Designing a nanobody against a Xanthomonadaceae immunity protein

A helical phenylalanine stands out at this site on the Immunity protein 63 domain-containing protein from Xanthomonadaceae, with side chains from two loops of the starting nanobody gathered around it. Nothing here has been measured at the bench: every structure and every outcome is a computed prediction.

Target: MCDKLGHEWPLYAVPRHDGSPHVEVSGDQLSYVVTERGSEFERRTTTSQDDLLYWLTSDMVFSLAGHYELNHREAGRDFRRIMFARELELMGRINPAWRERKEAEILDILARHPYRDENEA

Starting binder: QVQLVESGGGLVQAGGTLKLSCAASGSISRFYVMAWYRQAPGKQRELVASIASGGTTNYADSVKGRFTISKDNAENTLYLRMNSLKPEDTAVYYCKALRMFGGLPEDYWGQGTQVTVSS

Predicted complex (target, then binder):
Amino acid sequence: MCDKLGHEWPLYAVPRHDGSPHVEVSGDQLSYVVTERGSEFERRTTTSQDDLLYWLTSDMVFSLAGHYELNHREAGRDFRRIMFARELELMGRINPAWRERKEAEILDILARHPYRDENEA
Amino acid sequence: QVQLVESGGGLVQAGGTLKLSCAASGSISRFYVMAWYRQAPGKQRELVASIASGGTTNYADSVKGRFTISKDNAENTLYLRMNSLKPEDTAVYYCKALRMFGGLPEDYWGQGTQVTVSS
């Protein structure tokens, strides 16, 4: 999975309590779990391996896109423009269906939180 | 609501050392990327160093080998240790944090701390 992005991304089977996700398996239930400072903040459960892999890959892609934007920031423009475009590009390299899924999620986010370029504040 | 507060700036002679701190207030469920930026008078703000949630670091070429970024997850505090300071390191240093909240990327900046390196 990480090989297509040219980066190594750790997958954890135990909590690290640093905001990194880990995976829990119980029978046919697959869970994506996030802990920080000993507290659980997020848990998503599915019977679909595709869902689990999508969630884990989305985290990697988000982090990579964040690092990309750091080095390609455009003054006066909403930073999410560069991040979202990069997320879609990276997802498309991995799995075209996941690109479409990510794009739908991004469109939903933008409907609620439109881009806001920096020219007032 | 996340607020970032920088401290540790000041006046130092060339060759000196400073350690900057950036304390995050409020509850943050996830930090994906934290970074230090700097802005010298008359110049664009530039990336100095970054650290990802998994610990991967990156540095601007101009500071490699002299500066070290680190964070203390228990204290939600980002650090920048600056050794062998030069007059060209004079700038306002800003802390930045990126998180995801409900799928939404949120970008937070501190107010900055001044670093002045005299020759």

Numbering runs sequentially along each chain, with no antibody scheme. The phenylalanine is target F62, on a helix that also presents D59, S63, H67 and L70. Target F79, R80, M83 and F84 face the binder's CDR3, while CDR1 reaches a strand region around target V34 and E42. Each variant is compared with the baseline, the best design up to that point.

Variant 1. Y32N+R99F changes CDR1 and CDR3. Binder Y32 hydrogen-bonds to target D59 and lies against F62 and S63, whereas binder R99 only grazes F62. The variant ranks worse and is dropped. It has no reliable placement on the target. Asparagine may be too short to do the tyrosine's work, but either substitution could be responsible.

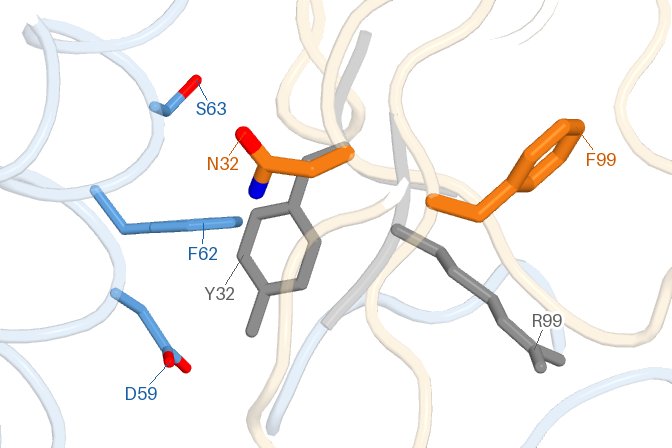
Y32N+R99F beside target D59, F62 and S63, with old side chains in gray, new ones in orange and target residues in blue. Here and below, any dashes link polar atoms that lie close in one sampled model; the text follows the consensus of the predictions, so the two can differ.

Variant 2. S29E+G103L+E106D replaces three peripheral binder residues: S29 brushes target E36 and F41, G103 brushes I109, and E106 brushes F79. The modelled interaction gets much weaker, so the baseline stays. No dependable pose emerges. A glutamate close to target E36 might be repelled, and losing glycine might strain CDR3, though neither idea is tested alone.

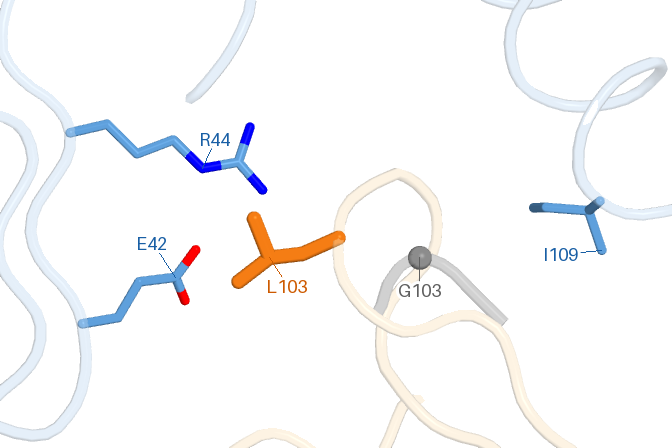
G103L, shown with target E42, R44 and I109.

Variant 3. Y32V+A35F alters the binder tyrosine that contacts target D59, F62 and S63, along with the alanine resting on target L70. The pair is predicted to be very harmful and is discarded. The complex is too uncertain to read contacts from. Valine cannot hydrogen-bond to D59 with its side chain, and phenylalanine may not fit where alanine sat.

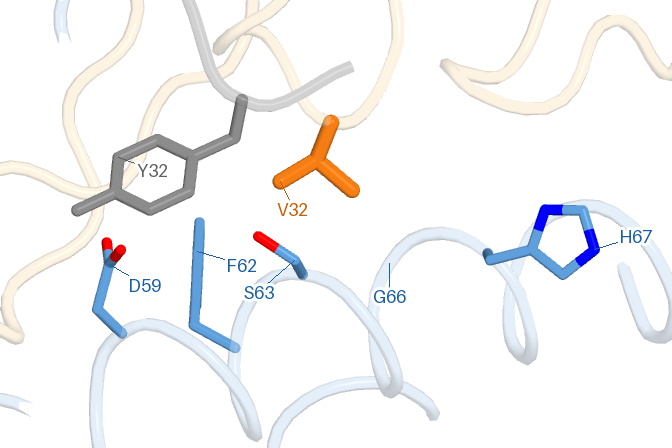
Y32V, shown with target D59, F62, S63, G66 and H67.

Variant 4. I28T changes a CDR1 isoleucine that makes only glancing contact with target E36. It ranks better and becomes the baseline. The threonine just skims target F41, and binder R30 loses a hydrogen bond to the target's Y32, so the contacts do not explain the gain. A small polar residue may simply suit this exposed edge.

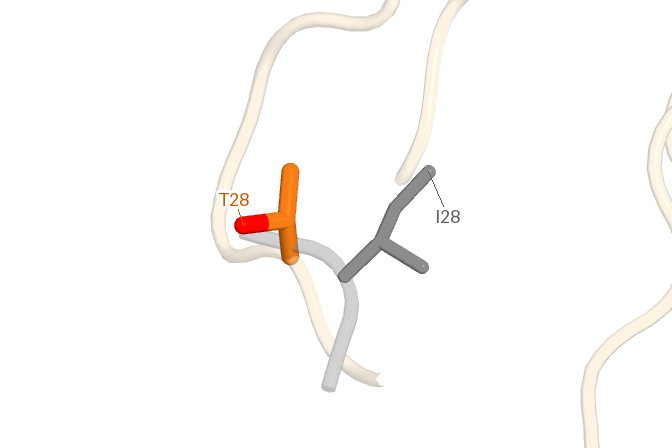
I28T, with no target residue near enough to be drawn.

Variant 5. S29Y+Y32K makes two substitutions in CDR1. Binder S29 has no consistent contact, while Y32 hydrogen-bonds to target D59 and leans on F62. The modelled interaction gets stronger, and both are carried forward. Y29 rests on target F41 and hydrogen-bonds to E42. K32 forms a salt bridge with D59 and still covers F62, and binder R30 pairs with target E42. Lysine, like tyrosine and unlike asparagine or valine, offers a long nonpolar stretch ending in a hydrogen-bond donor. That may be what position 32 needs, although Y29 could account for the gain.

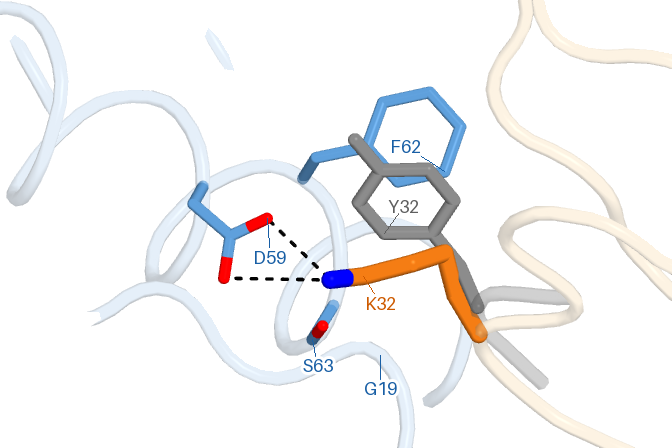
Y32K, shown with target G19, D59, F62 and S63.

Variant 6. R99L replaces the CDR3 arginine that lies at the fringe of target F62. This variant ranks worse and is not kept. Leucine touches F62 just as lightly. Elsewhere, binder S50 gains a hydrogen bond to target H67, but those from binder Y29 to target E42 and from binder N73 to target R37 disappear. The arginine's value seems indirect, perhaps through loop shape or its charge near an acidic target.

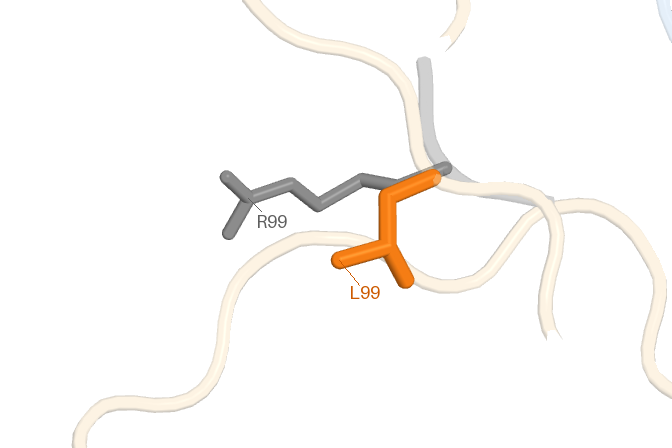
R99L, with no target residue within drawing range.

Variant 7. T28I+R99G restores the original isoleucine and removes the side chain at 99. In the present baseline, binder T28 hydrogen-bonds to target R37, and R99 still only grazes F62. The combination is predicted to be harmful and is set aside. I28 finds no lasting contact, G99 stays marginal, and binder Y29, N73 and N76 lose hydrogen bonds to target E42 or R37. Both substitutions may contribute, since isoleucine at 28 and loss of R99 have each fared worse separately.

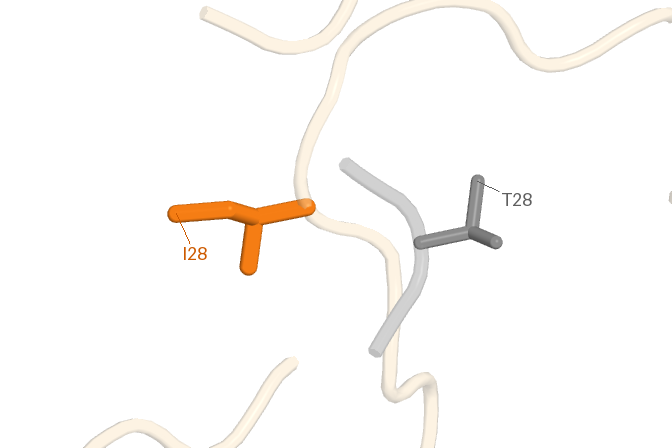
T28I, with the old binder laid onto the new pose and no target residue close enough to be drawn.

Variant 8. S50L+L104E changes a CDR2 serine in light contact with target H67 and L70, and a CDR3 leucine nestled against target R80, I109 and H113. The result ranks far worse, leaving the baseline unchanged. No trustworthy pose is found. Glutamate could in principle pair with R80, but it gives up nonpolar packing on I109, and leucine may crowd position 50.

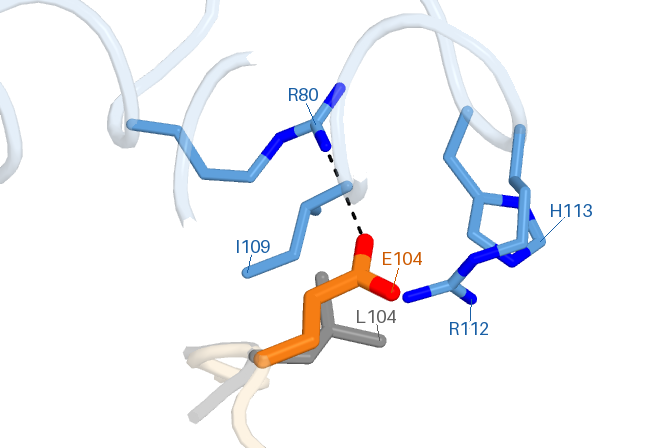
L104E, shown with target R80, I109, R112 and H113.

Variant 9. M100A+F101R+D107W reworks CDR3. Binder M100 sits on target F62, F101 has no regular partner, and D107 lies against target F79. The set is predicted to be helpful and becomes the baseline. A100 still reaches F62, R101 brushes target H113, and W107 spans target L70 and F79. Binder K32 and V33 also settle against target S63, although binder Y29 and R30 lose their polar links to target E42. An aromatic ring between two hydrophobic residues is a plausible source of the gain, but the three substitutions are not separated.

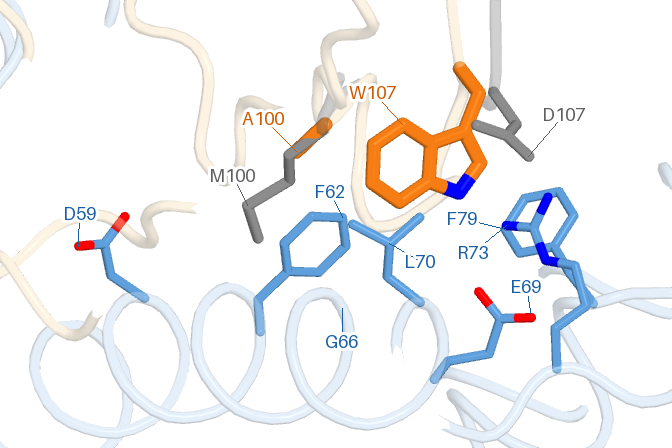
D107W+M100A, shown with target D59, F62, G66, E69, L70, R73 and F79.

Variant 10. F31I+S53A pairs a CDR1 position that has no stable target contact with a CDR2 serine at the edge of target W9 and S63. The variant ranks better, and both substitutions stay. I31 remains out of contact, while A53 and K32 now make backbone hydrogen bonds with target S63. Binder Y29 gains packing on target V34, and binder R30 trades its salt bridge to target D59 for one to E42. The smaller side chains may let the loops seat more closely.

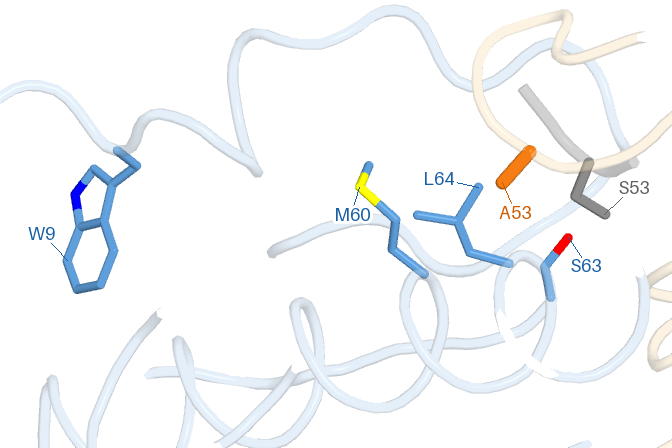
S53A, shown with target W9, M60, S63 and L64.

Variant 11. Y29K+R30G+G102Y changes both CDR1 and CDR3. Binder Y29 covers target V34, E36 and F41; R30 pairs with E42 while lying near the like-charged R44; and G102 skims I109. The modelled interaction weakens sharply, and the variant is dropped. K29 retains only F41, G30 cannot form the salt bridge, and Y102 adds no real contact. Binder K32 also loses its hold on target S63. Weaker anchoring on the strands probably outweighs any relief of repulsion from R44.

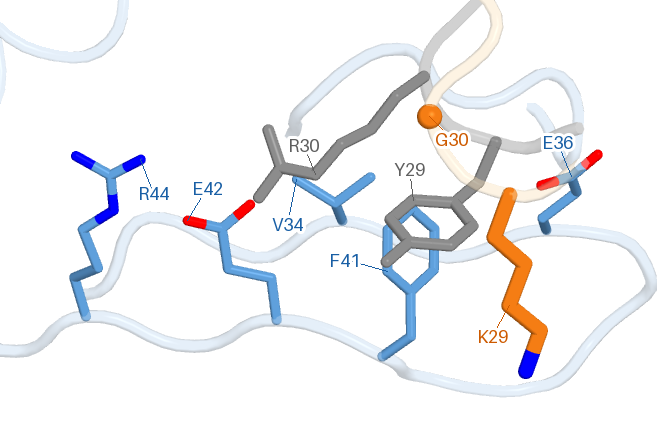
Y29K+R30G, shown with target V34, E36, F41, E42 and R44.

Variant 12. S50G+I51L alters neighbors in CDR2. Binder S50 by now hydrogen-bonds to target H67 and N71, while I51 hardly meets H67. This pair ranks worse and is not retained. G50 and L51 make only faint contacts. Binder V33 and A35 gain packing on target L70, but the backbone bonds from binder K32 and A53 to target S63 are lost. The missing serine hydroxyl is the likelier cause, though it is not isolated.

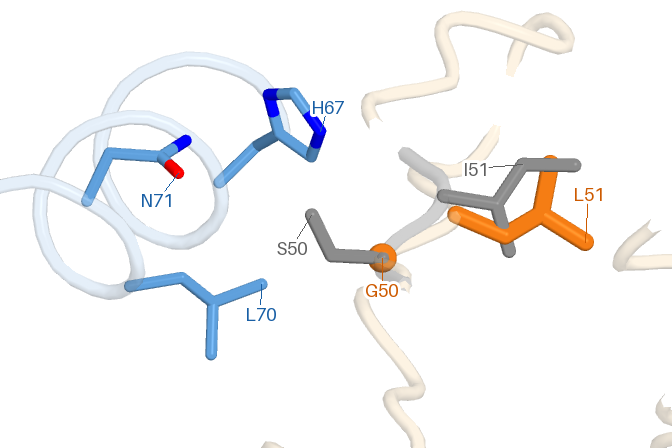
S50G+I51L, shown with target H67, L70 and N71.

Variant 13. Y29T+A53L+L98Y affects all three loops. Binder Y29 lies across target V34, E36 and F41, A53 bonds through its backbone to S63, and L98 fits against F62 and M83. The prediction is that these are very harmful together, and the baseline holds. T29 no longer reaches V34, L53 loses steady contact, and Y98 turns toward target G66 and L70, hydrogen-bonding to E69. That new bond apparently cannot offset the losses at three separate places.

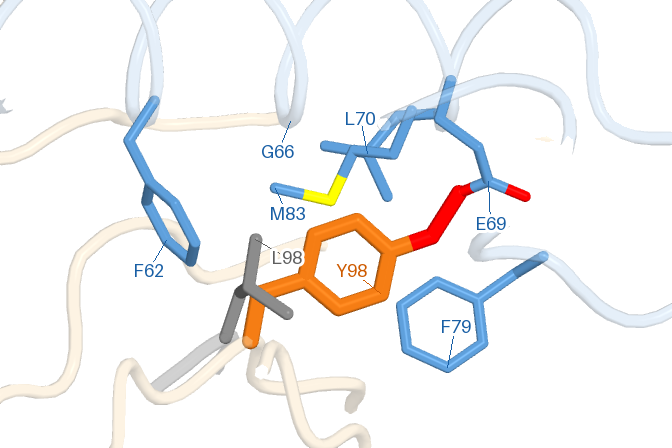
L98Y, shown with target F62, G66, E69, L70, F79 and M83.

Variant 14. S50H changes only the binder serine that bonds to target H67 and N71. The modelled interaction gets weaker, so serine stays. Histidine keeps a hydrogen bond to H67 and presses on H67 and L70, but the bond to N71 goes. So do those from binder N58 to target N71 and from binder K32 and A53 to target S63. Taken with the leucine and glycine variants, this suggests the position needs to be both small and polar.

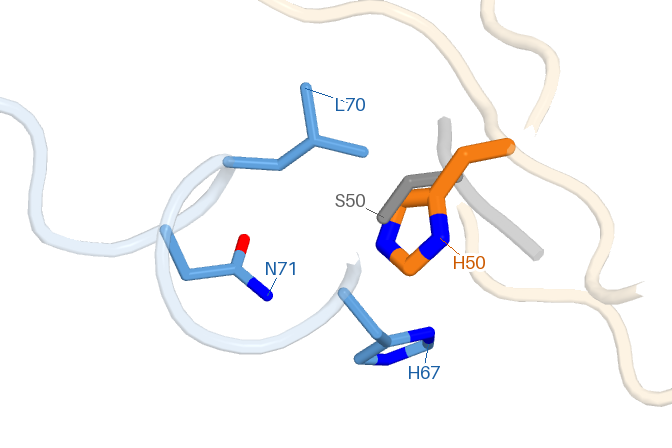
S50H, shown with target H67, L70 and N71.

Variant 15. I51N puts a polar residue in place of the CDR2 isoleucine that brushes target H67. It is predicted to be harmless but brings no gain, and is not adopted. N51 is equally peripheral. Binder T56 picks up contact with H67, while binder R30 loses its salt bridge to target E42. The interface seems to depend little on this side chain, which further implicates S50G in variant 12.

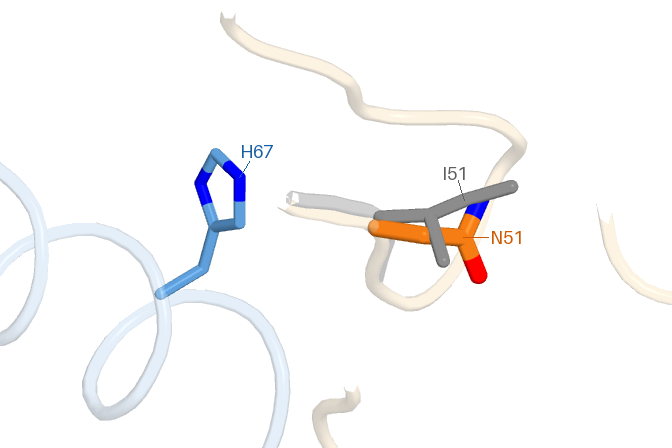
I51N, shown with target H67.

Variant 16. P105L replaces the CDR3 proline seated among target F62, F79, R80, M83 and F84. It ranks far worse and is discarded. Leucine keeps most of those neighbors but misses F84, and binder L47 comes away from target L70. Since both residues are nonpolar, the likely difference is proline's compact ring and its restraint of the loop backbone.

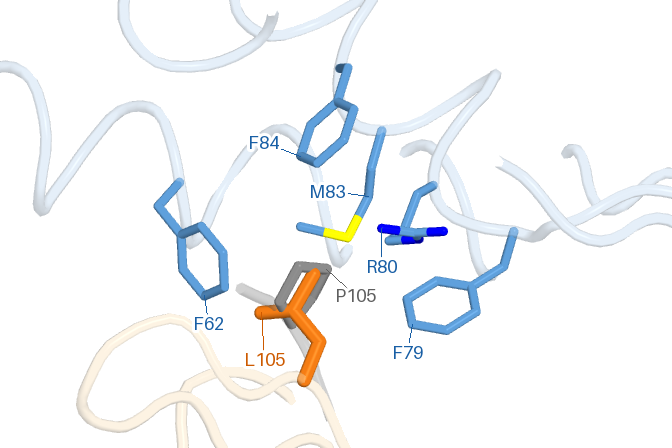
P105L, shown with target F62, F79, R80, M83 and F84.

Variant 17. W107F shrinks the binder's aromatic ring on target L70 and F79. The variant ranks about the same, and the baseline keeps tryptophan. Phenylalanine preserves both contacts and also meets the target's terminal A121, whose backbone now bonds to binder K96. Either ring appears sufficient to cover this patch.

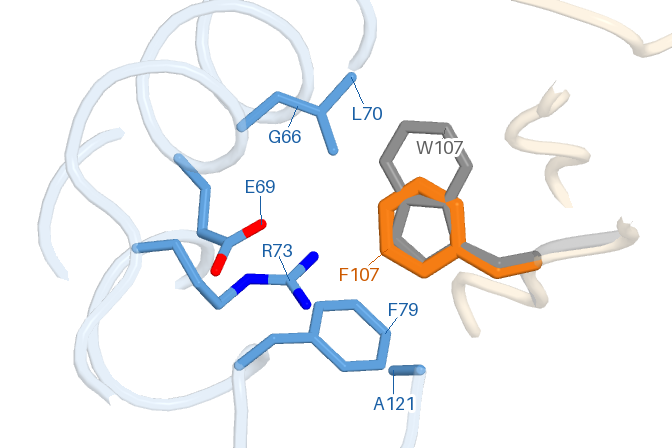
W107F, shown with target G66, E69, L70, R73, F79 and A121.

The best design overall is variant 10, which carries I28T+S29Y+F31I+Y32K+S53A+M100A+F101R+D107W. It ranks far better than the start, and its interface is predicted with confidence.

Final binder: QVQLVESGGGLVQAGGTLKLSCAASGSTYRIKVMAWYRQAPGKQRELVASIAAGGTTNYADSVKGRFTISKDNAENTLYLRMNSLKPEDTAVYYCKALRARGGLPEWYWGQGTQVTVSS

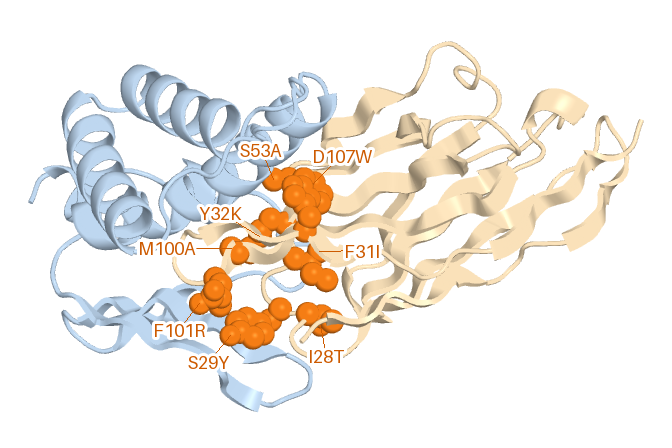
The whole final complex, with the target in pale blue, the binder in pale orange and side chains that differ from the start as orange spheres.

The predictions favor a binder that fills the hydrophobic patch formed by target F62, F79, M83 and F84. Proline at binder position 105 has the clearest support. Around it, the favored arrangement has leucine at 98, leucine at 104 against target I109 and H113, and an aromatic residue at 107 across target L70 and F79. Alanine is enough at 100.

Along the central helix, the models prefer a long side chain with a donor tip at binder 32, such as lysine, to reach target D59 over F62. They favor serine at 50 for target H67 and N71, and a small residue at 53 beside target S63. On the strands, they favor threonine at binder 28, tyrosine at 29 over target V34 and F41, and arginine at 30 facing target E42. Binder R99 is worth keeping despite its slight contact, while position 51 looks tolerant.

The substitutions to avoid most clearly, because they are predicted to be harmful on their own, are P105L, S50H and R99L. Short side chains at 32, loss of the ring at 29, glycine at 30 or 50, added bulk at 35, 53 or 98, and an acid at 104 also appear in poorer variants, but always alongside other substitutions, so those cautions are less certain.